Substitutions in a minibinder against a Thermotogota DUF4911 domain-containing protein

The target was a DUF4911 domain-containing protein from Thermotogota.

Target sequence: MTNTQEYDLYLKIAKPDIHVLCYIVEAEDNLMNIRHVTEDGFLKIIVPGDLLKDALNFLESIGNYIDLEVVEIRENPGHT

Starting binder sequence: SITANFARRIAIDAAVFARIKEMKELGFDGKQAERVFKLMEKELKKLLKEIKEENIKDKKAKKALIKATKELIKEVKAQ

Here is the predicted structure of the unmutated complex.
């Protein structure tokens, strides 16, 4: 019951493609939560720890059709 | 396994296709959808070749992967 780990993913992706990514991802309930574009221009996504592998596989496949790149993955131990 | 990996790739591509097709049918950005379909056809043909060339011991699984990939290519080409 104690799943406190999430991952912050930072994506390089063109702004017009973000809405397409959101549309695709909405069909995959709870796989990832698209947050916002950072000051540096990267799209921040939050992924549950037990779904990181699935989310990365999904993004890799989408990457064949939409120009995107996962540039950083940060572990997030969560807040108490 | 390699066959599970291929099956996952096909399933994700089918899901992406279905969402992009729905987006286009709703009248949303037909040029972006057409670009994606063109890339999907190309990438799926590469995937089909990879599956055919892979030394997959389970012949029934290999045949199923090829069939699923060919069927998706046909649907993408129809767009």
């Amino acid at each position: 019951m104690t799943n406190t780990q999430e991952y912050d993913l930072y994506l390089k992706i063109a702004k017009p493609d973000i809405h397409v990514l959101c549309y695709i991802v909405e069909a995959e309930d709870n796989l990832m939560n698209i947050r916002h574009v950072t000051e540096d221009g990267f799209l921040k996504i939050i992924v549950p720890g037990d779904l990181l592998k699935d989310a990365l596989n999904f993004l890799e496949s989408i990457g064949n059709y939409i120009d995107l790149e996962v540039v950083e993955i940060r572990e997030n131990p969560g807040h108490t | 396994s390699i066959t599970a990996n291929f099956a996952r790739r096909i399933a994700i591509d089918a899901a992406v296709f279905a969402r992009i097709k729905e987006m286009k049918e709703l009248g949303f950005d037909g040029k972006q959808a057409e670009r994606v379909f063109k890339l999907m056809e190309k990438e799926l043909k590469k995937l089909l070749k990879e599956i055919k060339e892979e030394n997959i011991k389970d012949k029934k699984a290999k045949k199923a992967l090829i069939k699923a990939t060919k069927e998706l290519i046909k649907e993408v080409k129809a767009q």

All structures and binding effects described here were predicted computationally, and none was measured in an experiment.

The first design changed binder Arg8 to Ser, Val16 to Trp and Arg19 to Ser, and was expected to hurt binding greatly relative to the starting sequence, which served as the initial reference. In the reference, these first-helix residues lay against the target: Arg8 at Asn57, Val16 at Ile24, and Arg19 along Tyr23, Ile24 and Ala27, with a hydrogen bond to the Tyr23 backbone. The variant could not be placed reliably, and no single substitution could be blamed.

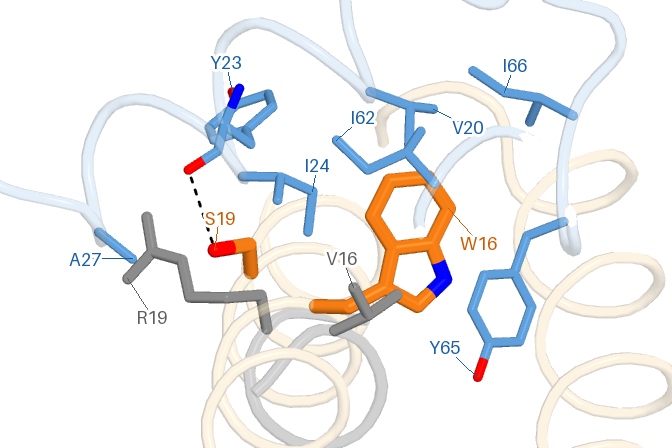
Binder Val16 to Trp and Arg19 to Ser near target Tyr23, Ile24 and Ala27, with old side chains gray, new ones orange and target residues blue. These views use one predicted model apiece and draw its polar contacts as dashes; the description keeps to bonds found in a majority of the models.

Changing only binder Val16 to Leu was expected to hurt. Valine had rested against target Ile24, whereas the leucine variant had no dependable binding arrangement. Both side chains are hydrophobic, so limited room for the longer one was a plausible cause.

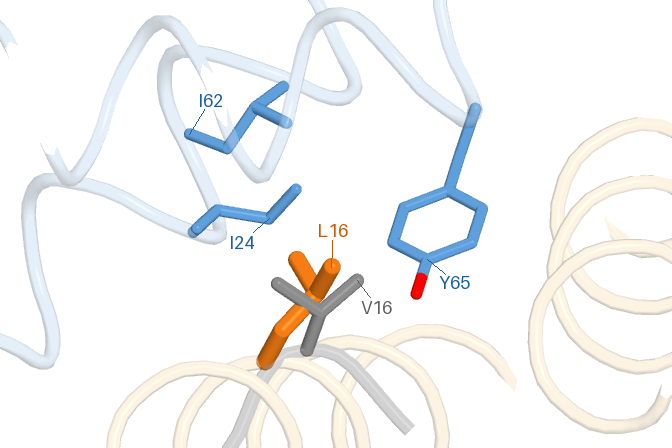
Binder Val16 to Leu, with target Ile24, Ile62 and Tyr65.

Val36 to Ile, in the binder's second helix, was expected to help. Valine had only grazed target Tyr65, while isoleucine packed against it, suggesting that the extra carbon filled a gap beside the aromatic side chain. This design became the reference.

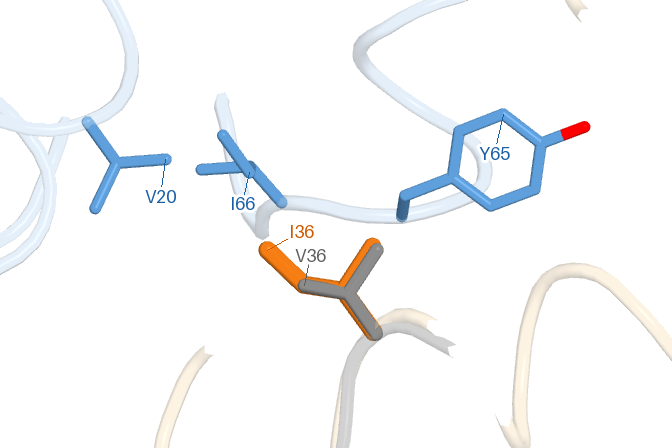
Binder Val36 to Ile, with target Val20, Tyr65 and Ile66.

In the binder loop between those helices, Asp29 to Leu was expected to hurt severely. Aspartate had formed a hydrogen bond with target His19, which a leucine side chain cannot do. Leucine touched target Val20 instead, and binder Met23 lost its own contact there. The new hydrophobic contact apparently did not repay these losses.

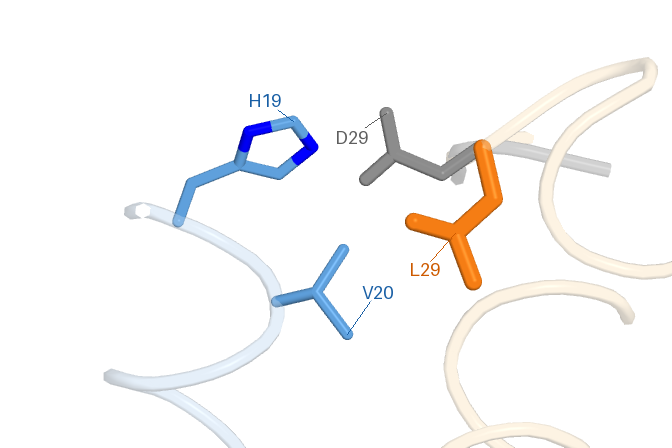
Binder Asp29 to Leu, with target His19 and Val20.

Replacing binder Met40 with Ile was also expected to hurt greatly. Methionine had reached target Tyr65 from the second helix, and the variant's position on the target was uncertain. Isoleucine branches close to the backbone and may have been unable to follow the path of the flexible methionine chain.

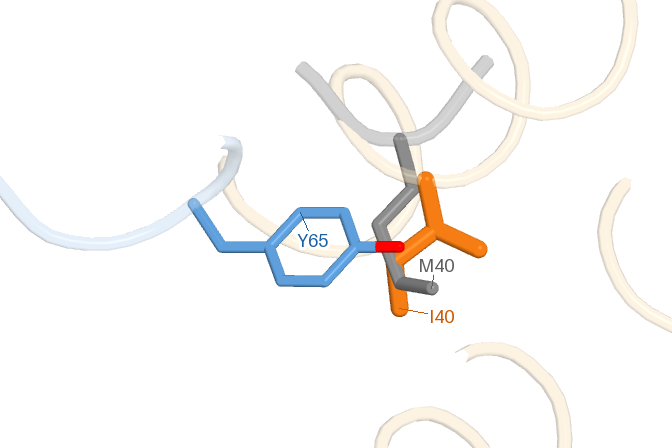
Binder Met40 to Ile, with target Tyr65.

Binder Asp13 to Glu, Arg19 to Met and Glu43 to Leu were together expected to hurt substantially. In the reference, Asp13 hydrogen-bonded to target Tyr65, Arg19 supplemented its backbone hydrogen bond with a salt bridge to target Glu26, and Glu43 lay against target Asn64 and Tyr65. No reliable complex emerged. Disrupted polar interactions may have contributed, but the individual effects were not separated.

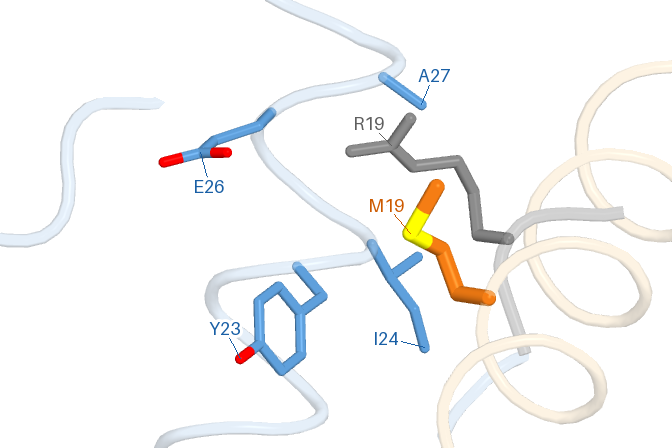
Binder Arg19 to Met, with target Tyr23, Ile24, Glu26 and Ala27.

Ile12 to Leu, in the binder's first helix, was expected to hurt. The side chain kept its contact with target Ser61 but exchanged Phe58 for Asn57, while binder Val16 gained a contact with target Tyr65. Because the two residues are isomers, the result pointed to shape, with isoleucine probably better placed to meet the nonpolar phenylalanine.

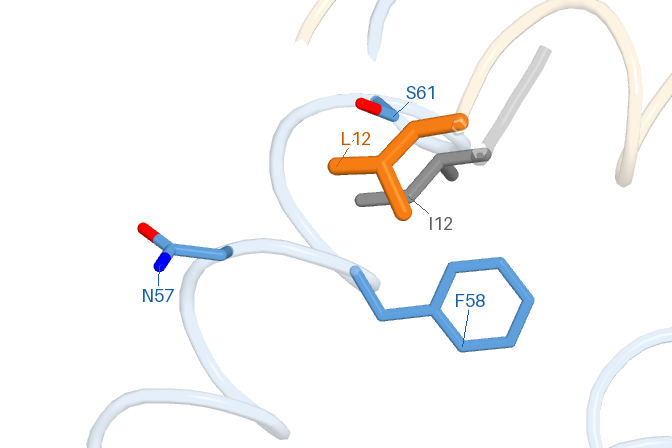
Binder Ile12 to Leu, with target Asn57, Phe58 and Ser61.

A design combining binder Ala18 to Leu, Gln32 to Glu and Leu39 to Asn was expected to hurt. Position 18 made no persistent target contact in either form. Gln32 had hydrogen-bonded to target Asp17 and touched Val20, whereas glutamate only brushed Pro16 and Asp17. Asn39 kept leucine's contact with target Tyr65 and added a hydrogen bond to its backbone. Binder Glu22 also gained a hydrogen bond and packing with target Tyr23, and binder Ile36 reached target Ile66. These mixed changes did not clearly explain the outcome.

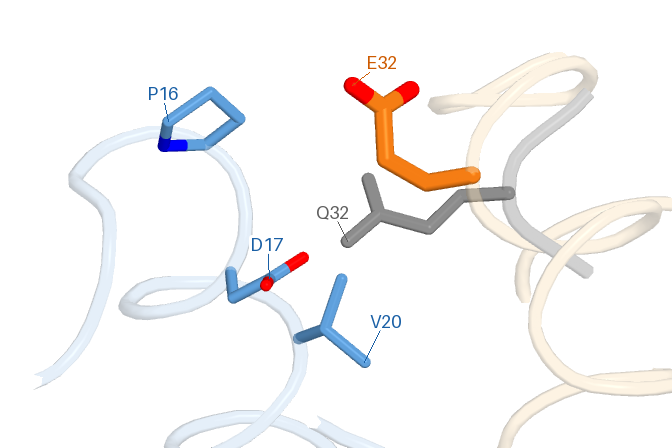
Binder Gln32 to Glu, with target Pro16, Asp17 and Val20.

Made together, binder Arg19 to His, Asp29 to Asn and Ile36 to Tyr were expected to hurt severely. The original residues had engaged target Glu26, His19 and Tyr65, respectively, among other contacts, and the variant gave no trustworthy arrangement. Histidine lacks arginine's reach, asparagine removes a charge and tyrosine adds bulk, any of which could have mattered.

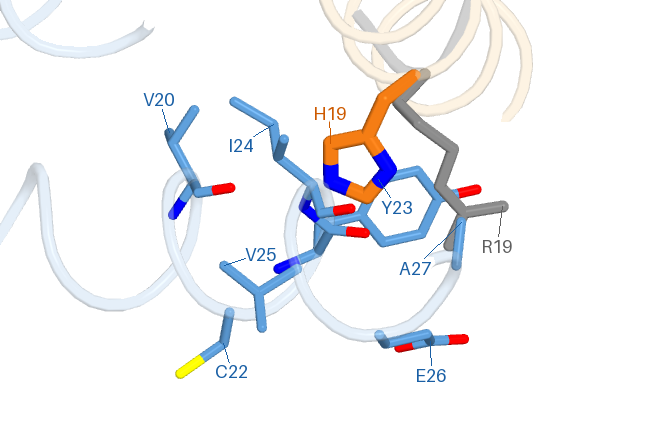
Binder Arg19 to His, superimposed on the earlier design's pose, near target Tyr23, Ile24, Glu26 and Ala27.

Shortening binder Val16 to Ala was expected to help. Alanine retained the contact with target Ile24 and also met Tyr65. Elsewhere, binder Ile12, Ile20 and Glu22 gained contacts with target Ile62, Val20 and Tyr23, respectively, although binder Glu43 lost target Tyr65. A smaller side chain may have let the first helix settle closer, consistent with the earlier penalty for leucine. The design, carrying Ala16 and Ile36, became the reference.

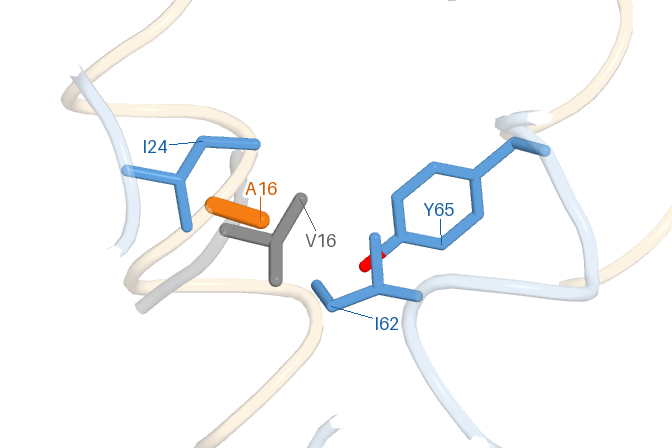
Binder Val16 to Ala, with target Ile24, Ile62 and Tyr65.

On this background, binder Asp29 to Leu was again expected to hurt greatly. Aspartate had both hydrogen-bonded to and packed against target His19. Leucine found no lasting partner, and the binder adopted a different pose, suggesting that the loop's hydrogen bond helped to orient it.

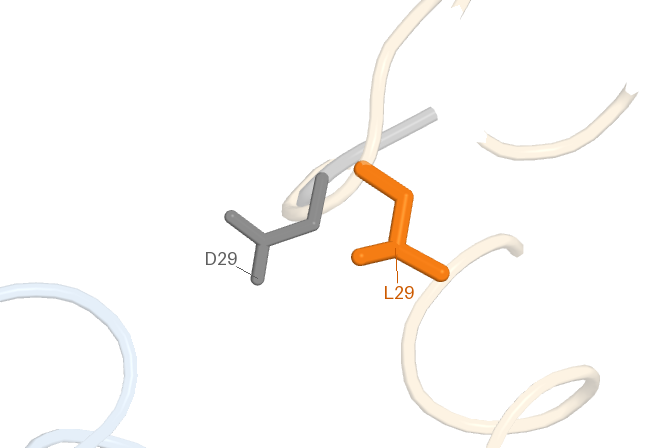
Binder Asp29 to Leu, with the old binder superimposed on the new pose and no target residue near enough to be drawn.

Binder Glu43 to Phe was expected to hurt. Glutamate had touched target Asn64, but phenylalanine made no stable target contact, and binder Ile12 lost its contact with target Ile62. The aromatic ring seemingly added nonpolar surface where the target offered nothing to cover it.

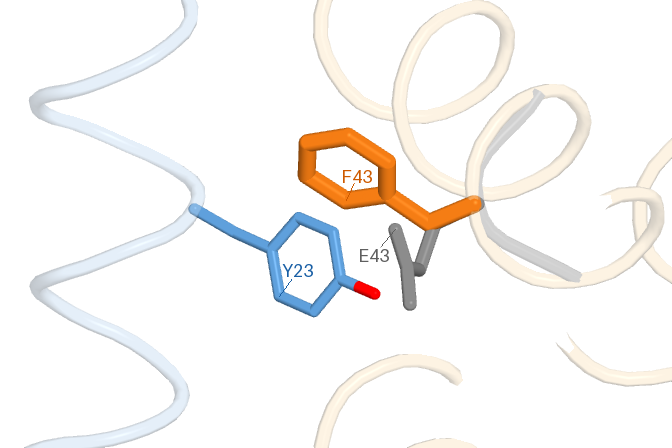
Binder Glu43 to Phe, with target Tyr23 and the old binder superimposed on the new pose.

Changing binder Gln32 to His was expected to make little difference. Glutamine's hydrogen bond to target Asp17 gave way, in a different pose, to hydrogen bonds with target Glu28 and the Ile24 backbone, and packing against Ile24, Glu28 and Phe58. These contacts belonged to an alternative arrangement with no predicted advantage, and the reference was kept.

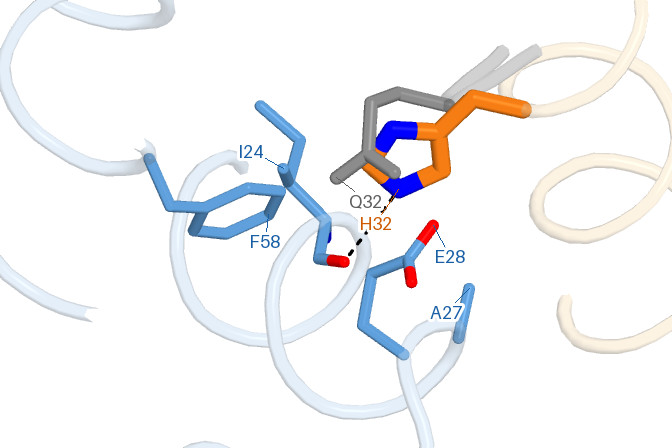
Binder Gln32 to His, with target Ile24, Glu28 and Phe58 and the old binder superimposed on the new pose.

In the binder's first helix, Ile20 to Tyr was expected to hurt severely. Isoleucine had covered the aliphatic patch formed by target Val20 and Ile24, and the variant could not be positioned with confidence. A large ring with a polar tip was probably difficult to accommodate there.

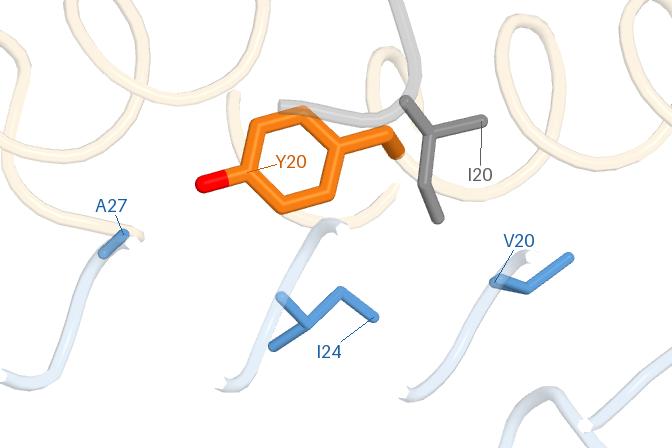
Binder Ile20 to Tyr, with target Val20, Ile24 and Ala27.

The combination of binder Gln32 to Glu, Leu39 to Asn and Glu43 to Ala was expected to help. Position 32 traded its hydrogen bond to target Asp17 for packing against Pro16. Positions 39 and 43 stayed against target Tyr65 and Asn64, respectively, while binder Ile12 lost target Ile62. These contacts did not account for the gain. Glu32 and Asn39 had appeared earlier in an unfavorable design, but both the background and the third substitution differed, so Ala43 could not be credited alone. All three substitutions entered the reference.

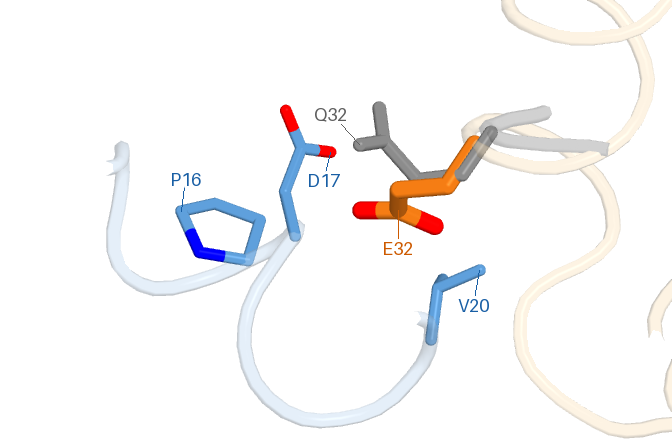
Binder Gln32 to Glu, with target Pro16, Asp17 and Val20.

Substituting Val for binder Asn39 was expected to hurt greatly. The pose changed, taking this position from target Tyr65 to Tyr23, Glu26 and Ala27. Since leucine and asparagine had both stayed beside Tyr65, valine's shorter reach or branching near the backbone was a likelier cause than its hydrophobicity.

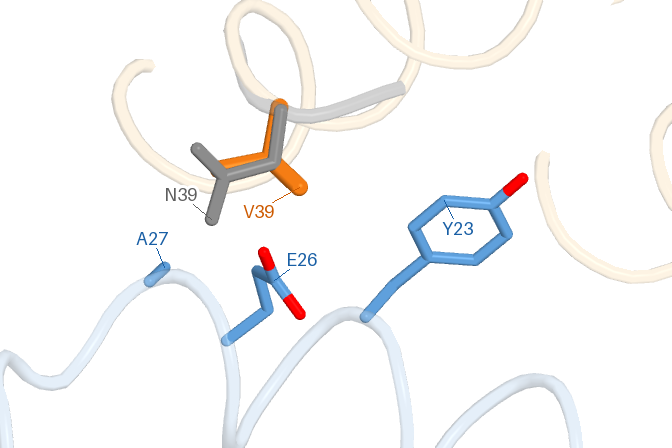
Binder Asn39 to Val, with target Tyr23, Glu26 and Ala27 and the old binder superimposed on the new pose.

Binder Asp29 to Tyr was expected to leave binding about the same. Like aspartate, tyrosine hydrogen-bonded to target His19 and lay against it. Set beside the leucine results, this suggested that hydrogen bonding mattered more here than charge or small size. The reference retained aspartate.

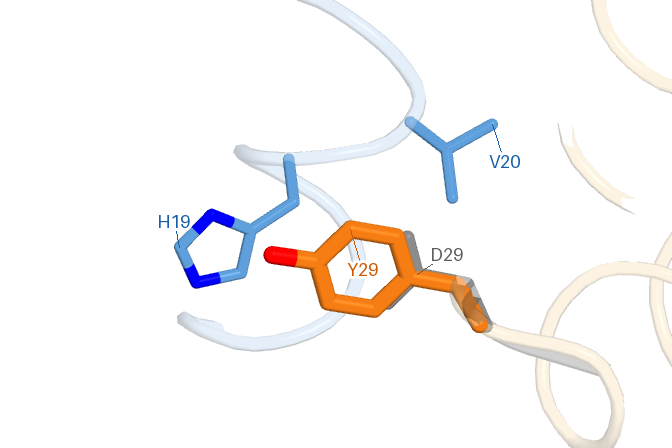
Binder Asp29 to Tyr, with target His19 and Val20.

Binder Glu22 to Leu, Glu32 to Asp and Ile36 to Met were jointly expected to hurt substantially. Glu22 had touched target Tyr23, Glu32 had met target Pro16, and Ile36 had nestled among target Val20, Tyr65 and Ile66. The variant yielded no dependable complex. Disturbance of that hydrophobic cluster was possible, but the other substitutions could equally have been responsible.

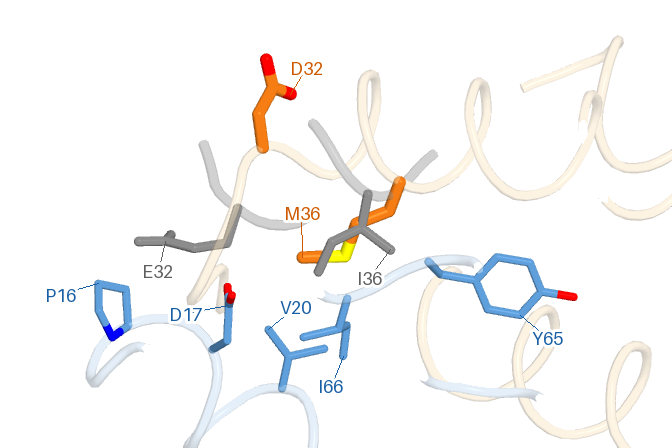
Binder Ile36 to Met and Glu32 to Asp, with target Pro16, Asp17, Val20, Tyr65 and Ile66.

On its own, binder Arg19 to Tyr was expected to hurt severely. Arginine had combined packing along target Tyr23, Ile24 and Ala27 with a hydrogen bond to the Tyr23 backbone and a salt bridge to Glu26. The variant's placement was unresolved, plausibly because a rigid, neutral ring could not replace a long chain with a charged tip.

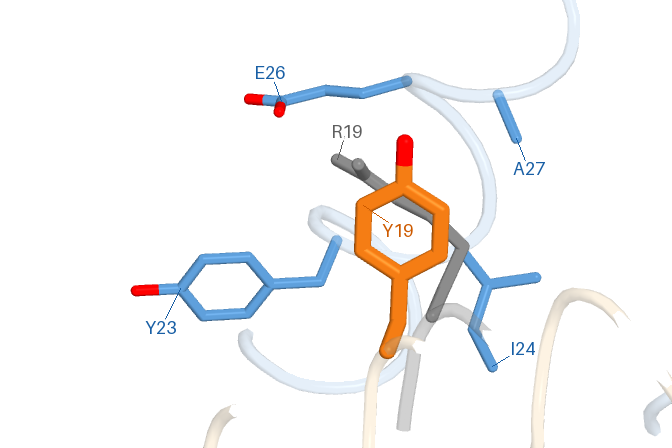
Binder Arg19 to Tyr, with target Tyr23, Ile24, Glu26 and Ala27.

The best design overall carried Val16 to Ala, Gln32 to Glu, Val36 to Ile, Leu39 to Asn and Glu43 to Ala. Together these substitutions were expected to help greatly relative to the starting binder, and the interface was modelled with confidence.

Final binder sequence: SITANFARRIAIDAAAFARIKEMKELGFDGKEAERIFKNMEKALKKLLKEIKEENIKDKKAKKALIKATKELIKEVKAQ

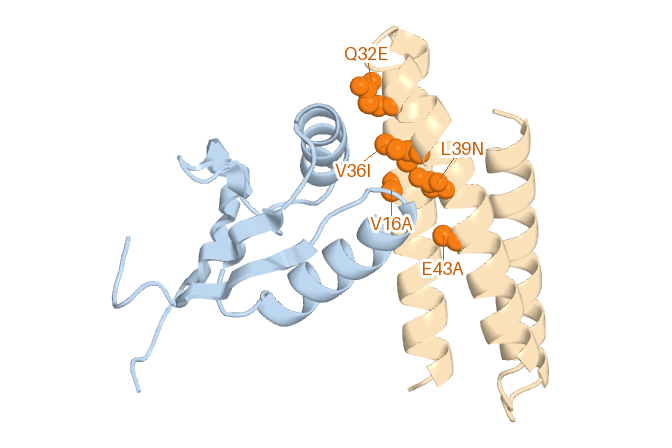
The final complex, with the target pale blue, the binder pale orange and side chains that differ from the start shown as orange spheres.

The predictions favored a binder that fitted closely over target Val20, Ile24, Phe58 and Tyr65, using a small side chain at position 16, isoleucine at positions 12, 20 and 36, and flexible methionine at 40. Around this core, they favored the long, positive binder Arg19 beside target Tyr23 and Glu26, and a hydrogen-bonding residue at position 29 for target His19. Binder Asp13 hydrogen-bonded to target Tyr65, Arg35 paired with target Asp17, and Met23 covered target Val20 and Tyr23, although none was varied alone. Binder Glu32, Asn39 and Ala43 were supported as a group. The predictions argued against added bulk at binder positions 16 and 20, leucine at 12 or 29, branching next to the backbone at 39 or 40, and an aromatic ring at 19 or 43.